Q: The target is an ACT domain-containing protein from a Betaproteobacteria bacterium, with this sequence: MIRKVSYFSMKVPNRPGVGMQMLKTIAMSKHNLLAFTGFPQGGKAQVDFVPANPAEFAKGAKKHGVNLGKRKTAFLVQGEDRVGALLRVLDKLAKAKINMVAMDAVTAGNRRFGAIFWVKPKDIARTSRLLGAR

The starting design is a 69-residue minibinder: GKKPIKISEEDLAFNLKQKVEAFKQAGAEAAAEALQKELDELQNDPKARKKIIKQKEKHYQQIYEIQQE

In silico complex, binder last:
Amino acid sequence: MIRKVSYFSMKVPNRPGVGMQMLKTIAMSKHNLLAFTGFPQGGKAQVDFVPANPAEFAKGAKKHGVNLGKRKTAFLVQGEDRVGALLRVLDKLAKAKINMVAMDAVTAGNRRFGAIFWVKPKDIARTSRLLGAR
Amino acid sequence: GKKPIKISEEDLAFNLKQKVEAFKQAGAEAAAEALQKELDELQNDPKARKKIIKQKEKHYQQIYEIQQE
Repeated sequence: MIRKVSYFSMKVPNRPGVGMQMLKTIAMSKHNLLAFTGFPQGGKAQVDFVPANPAEFAKGAKKHGVNLGKRKTAFLVQGEDRVGALLRVLDKLAKAKINMVAMDAVTAGNRRFGAIFWVKPKDIARTSRLLGAR
Repeated sequence: GKKPIKISEEDLAFNLKQKVEAFKQAGAEAAAEALQKELDELQNDPKARKKIIKQKEKHYQQIYEIQQE
């Protein structure tokens, strides 16, 4: 399954459980995430959250004084045949001359994991239509 | 505005350890094993260490840059 998703990024101390604790602070449990991932940057970590309901996630963050930054768009690949789905996505994008700028592996816990990928902002609508992503 | 991403061995090792655990909890055993192998090479193979760090810096630089657009 290919989904058009919203995600938020924030920088946190590069320590165990800090990203998950931040999520709990804004009253959004990991059960409401489609995916999350992160990477180290300059002694801190950037964490990316893909909420199931972006509007509710942003409201919770605002209510608790957490600055999530801008809501951004990416595409999420999940399901039984994730590799095959990703290969079909790459083929379709290439034929439509849409550049996949980056991709990464993500997890949602409890036997759920997938891939996230990015296209340039100008290509988001076209990619969504091409892939039937919602 | 764009700063090059630089990753120390210690920070990358910590990130890989967290990812190994997260993918194990997700039931993605093959992915967790691949990450564990990369972590072992980072920590125990000096020739592989520089290559792994450079590849991760390039990889996350691409992600960071697209996220800023």

How does it sit on the target?

A: Two of its three helices make most of the contacts. Helix 1 runs from target Pro16 past Gly38 to Phe113, while helix 3 lies against target Phe39, Asp104 and Trp118. All structures and effects on binding here are a prediction model's computational calls, not measurements.

Q: What do the binder mutations p.Lys19Phe and p.Ala28Tyr do?

A: Lys19, in helix 1, hydrogen-bonds to the backbone of target Gly38, and Ala28, in the following loop, rests on target Phe113. The pair is expected to hurt binding badly. The mutant cannot be placed reliably, so no contacts explain why.

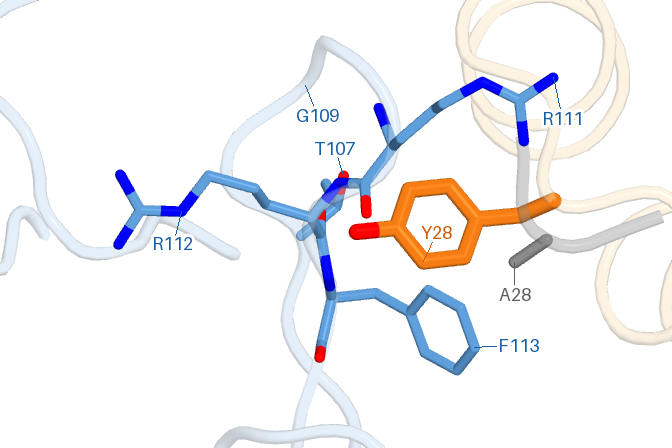
The p.Ala28Tyr mutant overlaid on the earlier pose, with the old side chain gray, the new one orange, and target residues including Thr107 and Phe113 blue. Each close-up shows one of several predicted models, with close polar atoms joined by dashes; the discussion ignores those that don't recur across predictions.

Q: And p.Gln18Asn with p.Ala28Tyr?

A: Gln18, in helix 1, has no steady partner, while Ala28 meets target Phe113. Binding is predicted to diminish. The pose is uncertain, but tyrosine may be too bulky for this loop.

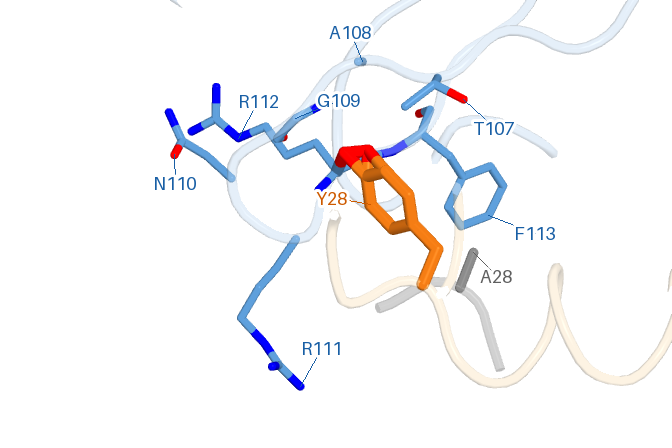
The p.Ala28Tyr site beside target Thr107 through Phe113.

Q: What about p.Asn15Phe and p.Ala31Thr?

A: Asn15, in helix 1, hydrogen-bonds to the target's Gly38 backbone and touches its Pro40. Ala31, in helix 2, makes no lasting contact. Predicted binding is essentially unchanged, so neither mutation is kept. Phe15 covers target Gly38, Phe39 and Pro40, and Thr31 grazes target Phe113. The added packing may just offset the hydrogen bonds lost from binder positions 15 and 19.

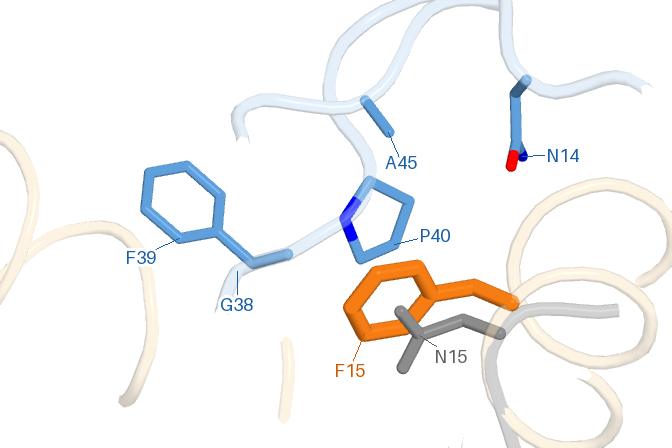
The p.Asn15Phe site with target Gly38, Phe39 and Pro40.

Q: How do p.Lys19Ala and p.Ala28Leu fare?

A: They replace the lysine bonded to target Gly38 and the alanine against target Phe113, and are predicted to diminish binding sharply. No dependable pose emerges. The missing bond, a crowded loop or both could be responsible.

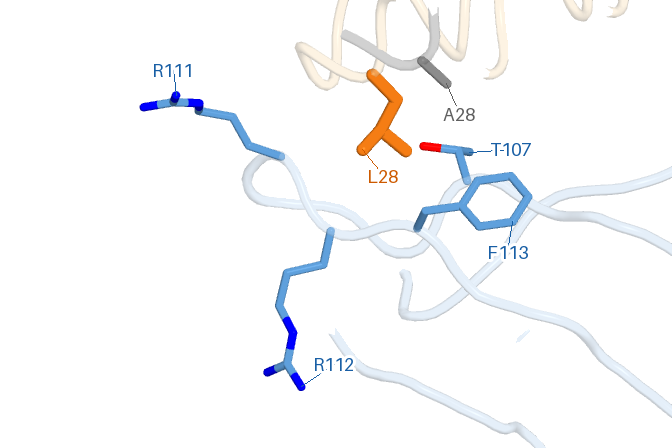
The p.Ala28Leu site near target Thr107 and Phe113.

Q: What happens with p.Lys19Arg and p.Gln62Asp?

A: Lys19 bonds to target Gly38, and Gln62, in helix 3, brushes target Val101 and Ala102. These mutations are expected to hurt. Arginine keeps the positive charge and aspartate adds a negative one, but without a trustworthy pose the cause stays open.

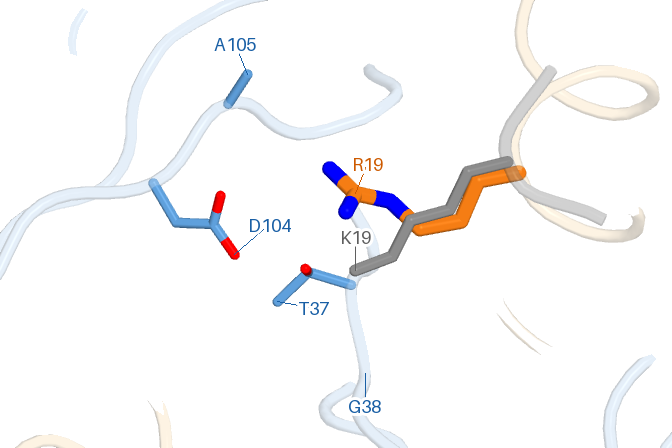
The p.Lys19Arg site with target Thr37, Gly38 and Asp104.

Q: And p.Ala26Ser with p.Ala28Leu?

A: Ala26, late in helix 1, touches target Gly109 and forms backbone hydrogen bonds with target Arg111 and Arg112. Ala28 lies on target Phe113. The prediction is diminished binding, with no clear placement. Perhaps this closely fitted turn has little room for larger side chains.

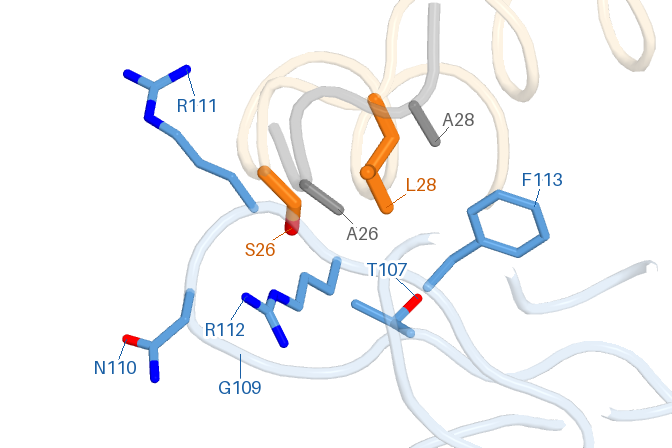
The p.Ala26Ser and p.Ala28Leu sites by target Gly109, Arg111, Arg112 and Phe113.

Q: What do p.Asn15Tyr and p.Ile66Trp do?

A: Asn15 contacts target Gly38 and Pro40, and Ile66, in helix 3, nestles against target Val101, Trp118, Val119 and Lys120. The pair is expected to hurt greatly. The pose is unresolved, though tryptophan could plausibly overfill the space that isoleucine occupies.

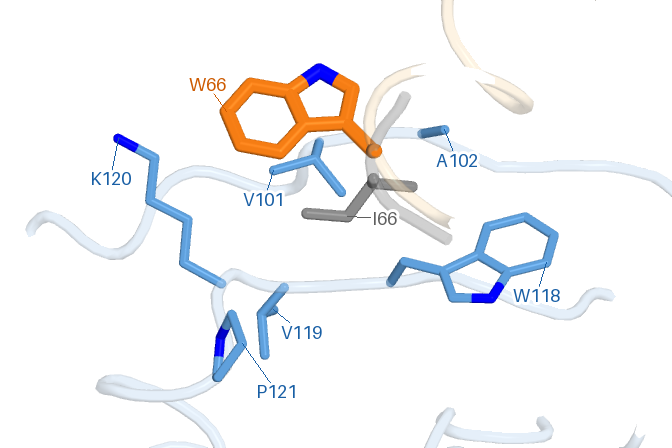
The p.Ile66Trp site among target Val101, Trp118 and Lys120.

Q: How about p.Tyr60Glu and p.Gln67Asn?

A: Both are in helix 3. Tyr60 leans on target Phe39, while Gln67 touches target Tyr7 and hydrogen-bonds to target Gln46, Asp48 and, through its own backbone, Lys72. Predicted binding diminishes steeply, and no reliable pose remains. Glutamate gives up the aromatic ring, and the shorter asparagine may not reach glutamine's partners.

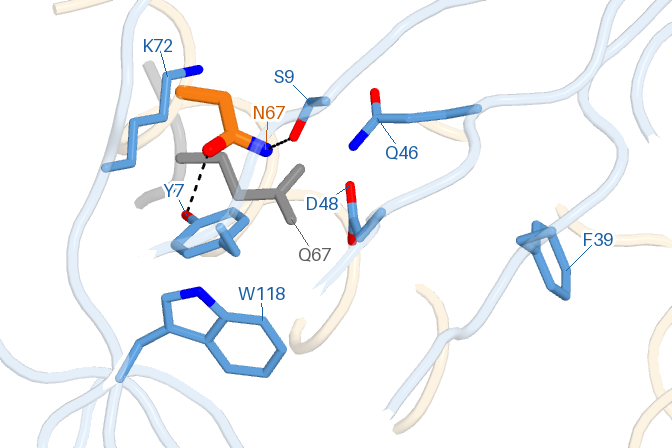
The p.Gln67Asn site with target Tyr7, Gln46, Asp48 and Lys72.

Q: And p.Lys6Leu with p.Leu12Pro?

A: Lys6, in the opening loop, skims target Gly42, and Leu12, in helix 1, skims target Pro40. This combination is expected to hurt severely. There is no firm pose to read, but proline lacks the backbone hydrogen a helix needs and may distort helix 1.

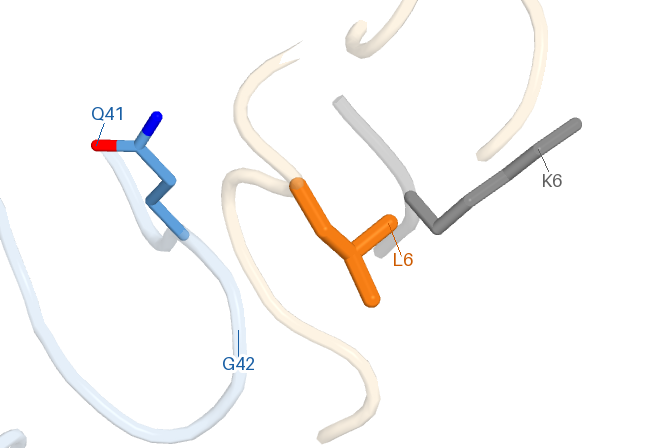
The p.Lys6Leu mutant overlaid on the earlier pose, beside target Gln41 and Gly42.

Q: What about p.Asn15Phe and p.Phe23Tyr?

A: Asn15 bonds to target Gly38, and Phe23, also in helix 1, sits on target Ala105, Val106, Thr107 and Phe113. The pair is predicted to boost binding greatly, making this mutant the best design so far and the basis for further mutations.

Phe15 spreads over target Gly38, Phe39, Pro40 and Ala45. Tyr23 lies against target Phe36 and hydrogen-bonds to its backbone. Binder Gln18 gains target Met20 and Lys24, while binder Lys19, Ala26 and Ala28 release target Gly38, Arg112 and Phe113 respectively, suggesting that helix 1 shifts. Since p.Asn15Phe made little difference alongside p.Ala31Thr, the tyrosine hydroxyl probably matters, alone or together with Phe15.

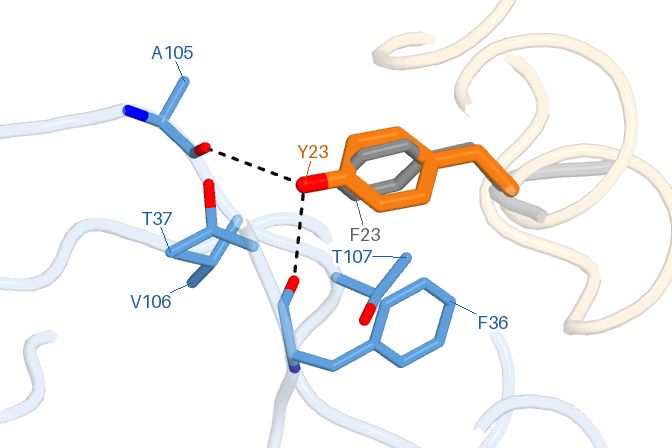
The p.Phe23Tyr site, with the old binder overlaid on the new pose, near target Phe36, Val106 and Thr107.

Q: From there, what do p.Phe15Asn and p.Glu69Gln do?

A: Phe15 covers the patch around target Phe39, and the terminal Glu69 forms a salt bridge with target Lys120 and touches target Pro121. The mutations are expected to hurt a great deal. Asn15 regains its bond to target Gly38, but the salt bridge goes, and Gln18 loses target Met20 and Lys24. Tyr23 is still present, so it seems insufficient by itself.

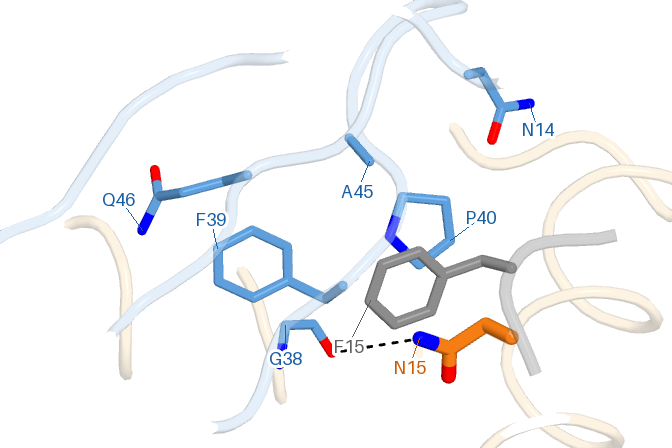
The p.Phe15Asn site with target Gly38, Phe39, Pro40 and Ala45.

Q: And p.Phe15Met with p.Ile66Pro?

A: Phe15 lies on that same patch, and Ile66 meets target Val101, Trp118 and Lys120. Binding is predicted to diminish heavily, with the placement left uncertain. Methionine may be a poor substitute for a flat ring, and proline may disrupt helix 3.

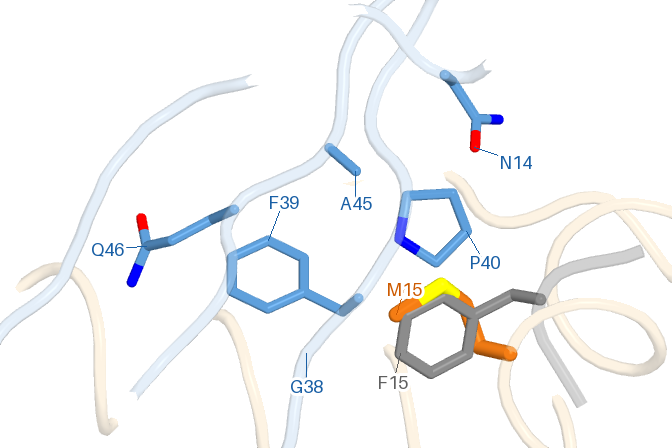
The p.Phe15Met site beside target Gly38, Phe39 and Pro40.

Q: How do p.Ala26Tyr and p.Ile63Met fare?

A: Ala26 now touches target Phe36, and Ile63, in helix 3, contacts target Phe39, Asp104 and Trp118. They are expected to hurt. Tyr26 adds a hydrogen bond to the backbone of target Leu33 and Met63 keeps the same partners, though Glu69 loses its salt bridge. These contacts do not clearly explain the decline.

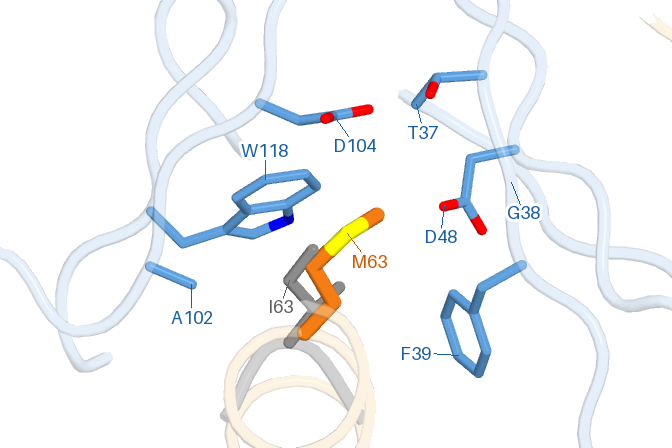
The p.Ile63Met site among target Phe39, Asp104 and Trp118.

Q: What happens with p.Tyr23Leu and p.Ala31Glu?

A: Tyr23 bonds to the backbone of target Phe36, and Ala31 now rests on target Phe113. Predicted binding diminishes sharply. Leu23 retains only target Thr107, and binder Gln18 and Lys19 lose their holds. Glu31 gains a salt bridge with target Arg82, which apparently cannot make up for a loosened helix 1.

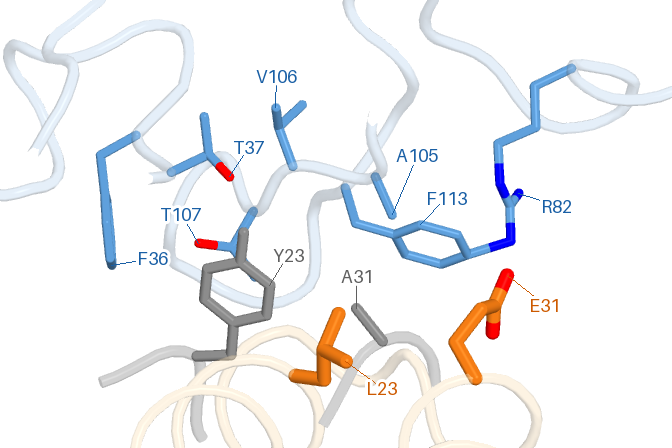
The p.Tyr23Leu and p.Ala31Glu sites with target Phe36, Arg82, Thr107 and Phe113.

Q: And p.Lys19Phe with p.Glu69Gln?

A: Lys19 now hydrogen-bonds to target Thr37, and Glu69 pairs with target Lys120. The mutations are expected to help, and both enter the best design so far. Phe19 fits against target Leu23, Phe36, Thr37, Gly38 and Val47, a largely nonpolar surface suited to a ring. Binder Glu21 and Gln25 also reach target Lys24, and Ala22 reaches target Leu23.

Gln69 loses the salt bridge, so Phe19 is the likelier contributor. Its earlier poor showing may reflect the accompanying p.Ala28Tyr or the absence of Phe15 and Tyr23.

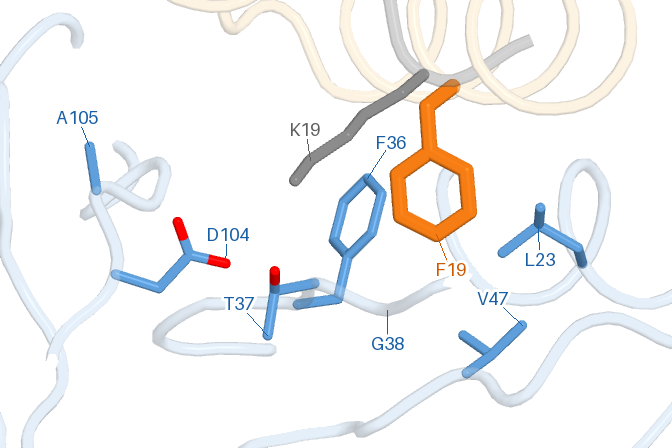
The p.Lys19Phe site with target Leu23, Phe36, Thr37, Gly38 and Val47.

Q: What about p.Ile5Lys and p.Asp11Pro?

A: Ile5, in the opening loop, lies on target Phe39 and Gln41, and the backbone of Asp11, in helix 1, bonds to target Asn14. This pair is predicted to diminish binding. Pro11 keeps that bond, but Lys5 only grazes target Gln41, so lost nonpolar packing is a plausible cause.

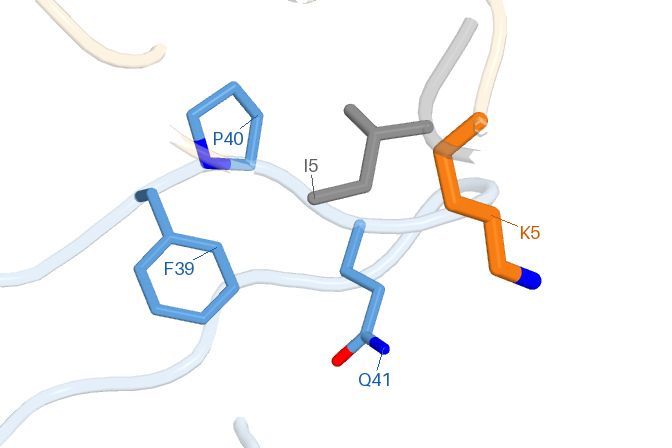
The p.Ile5Lys site near target Phe39, Pro40 and Gln41.

Q: How about p.Ile7Met and p.Phe19Leu?

A: Ile7, in the same loop, touches target Pro40, and Phe19 spans the surface between target Leu23 and Val47. They are expected to hurt substantially. Met7 adds target Phe39, but Leu19 keeps only target Phe36, and binder Glu21 and Ala22 lose contacts. Leucine is nonpolar too, but seems too small to replace the ring.

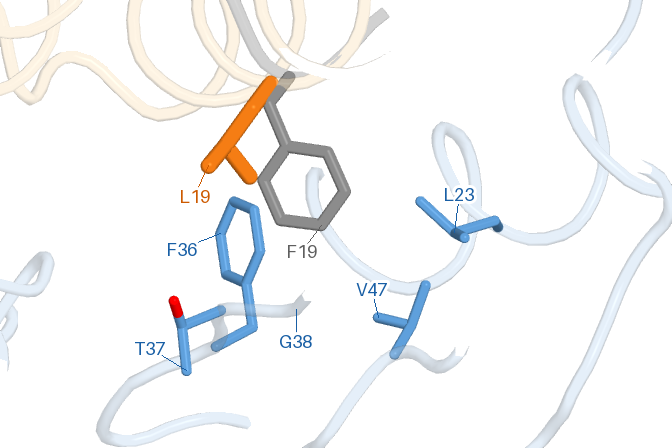
The p.Phe19Leu site among target Leu23, Phe36 and Val47.

Q: And p.Phe19Lys with p.Gln25Glu?

A: Phe19 occupies that surface, and Gln25, in helix 1, lies against target Lys24 and Met28. Diminished binding is predicted. Lys19 bonds to target Thr37 again, and Glu25 touches only target Met28, forming no salt bridge. This fits the idea that ring packing is worth more here than a hydrogen bond, though Glu25 may share the blame.

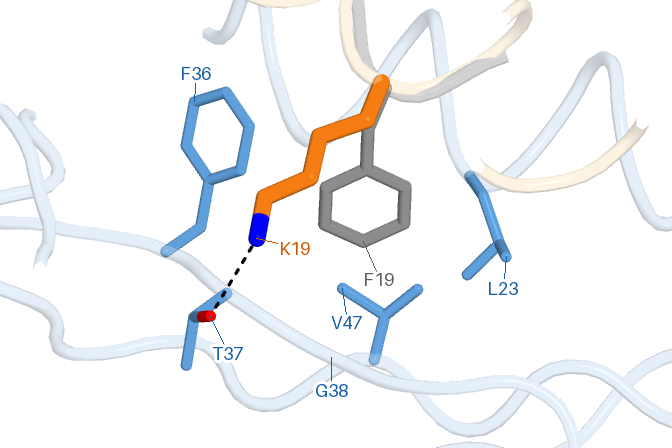
The p.Phe19Lys site beside target Leu23, Phe36 and Thr37.

Q: What do p.Gln25Leu and p.Ile66Ala do?

A: Gln25 touches target Lys24 and Met28, and Ile66 touches target Val101, Trp118, Val119 and Lys120. The pair is predicted to boost binding, and both mutations are kept. Leu25 has the same partners, and may better suit methionine and the carbon chain of lysine. Ala66 retains target Val101 and Trp118, while Gln67 gains target Trp118 and Gln69 bonds to the backbone of target Thr73. The smaller residue may let helix 3 settle closer, but the two effects cannot be separated.

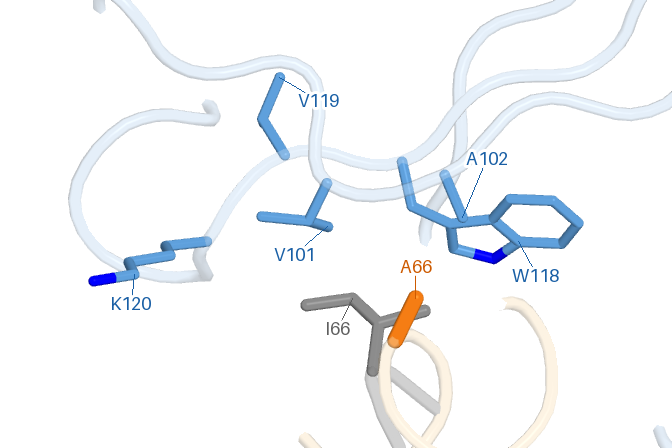
The p.Ile66Ala site with target Val101, Trp118, Val119 and Lys120.

Q: Which design is best overall?

A: The one carrying p.Asn15Phe, p.Lys19Phe, p.Phe23Tyr, p.Gln25Leu, p.Ile66Ala and p.Glu69Gln. Its interface is modelled confidently, and it is predicted to bind far better than the start. Its sequence is: GKKPIKISEEDLAFFLKQFVEAYKLAGAEAAAEALQKELDELQNDPKARKKIIKQKEKHYQQIYEAQQQ

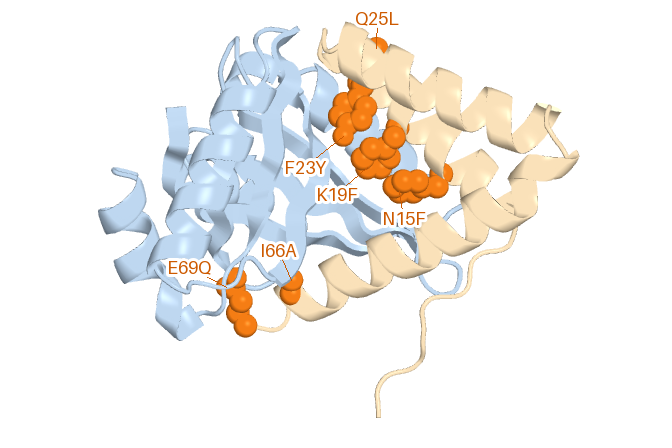
The whole final complex, with the target pale blue, the binder pale orange and the side chains that differ from the start as orange spheres.

Q: What does this target want from a binder?

A: The predictions favor an aromatic stripe on successive turns of helix 1, laid along the target strand from Phe36 to Pro40. Binder Phe15 covers the Pro40 end, Phe19 fills the nonpolar surface by target Leu23 and Val47, and Tyr23 combines ring packing with a hydrogen bond to the target backbone. Nonpolar residues at binder positions 5 and 25 appear to support the edges.

On helix 3, they favor keeping Tyr60 and Ile63 against target Phe39, a small residue at position 66, and Gln67 within reach of target Gln46 and Asp48.

They disfavor non-aromatic replacements in the stripe, proline within the helices, and bulky residues at binder positions 26 and 66, or at 28 in the starting pose. Because the mutations come in pairs, each of these preferences is an inference, and a side chain's predicted value can depend on what surrounds it.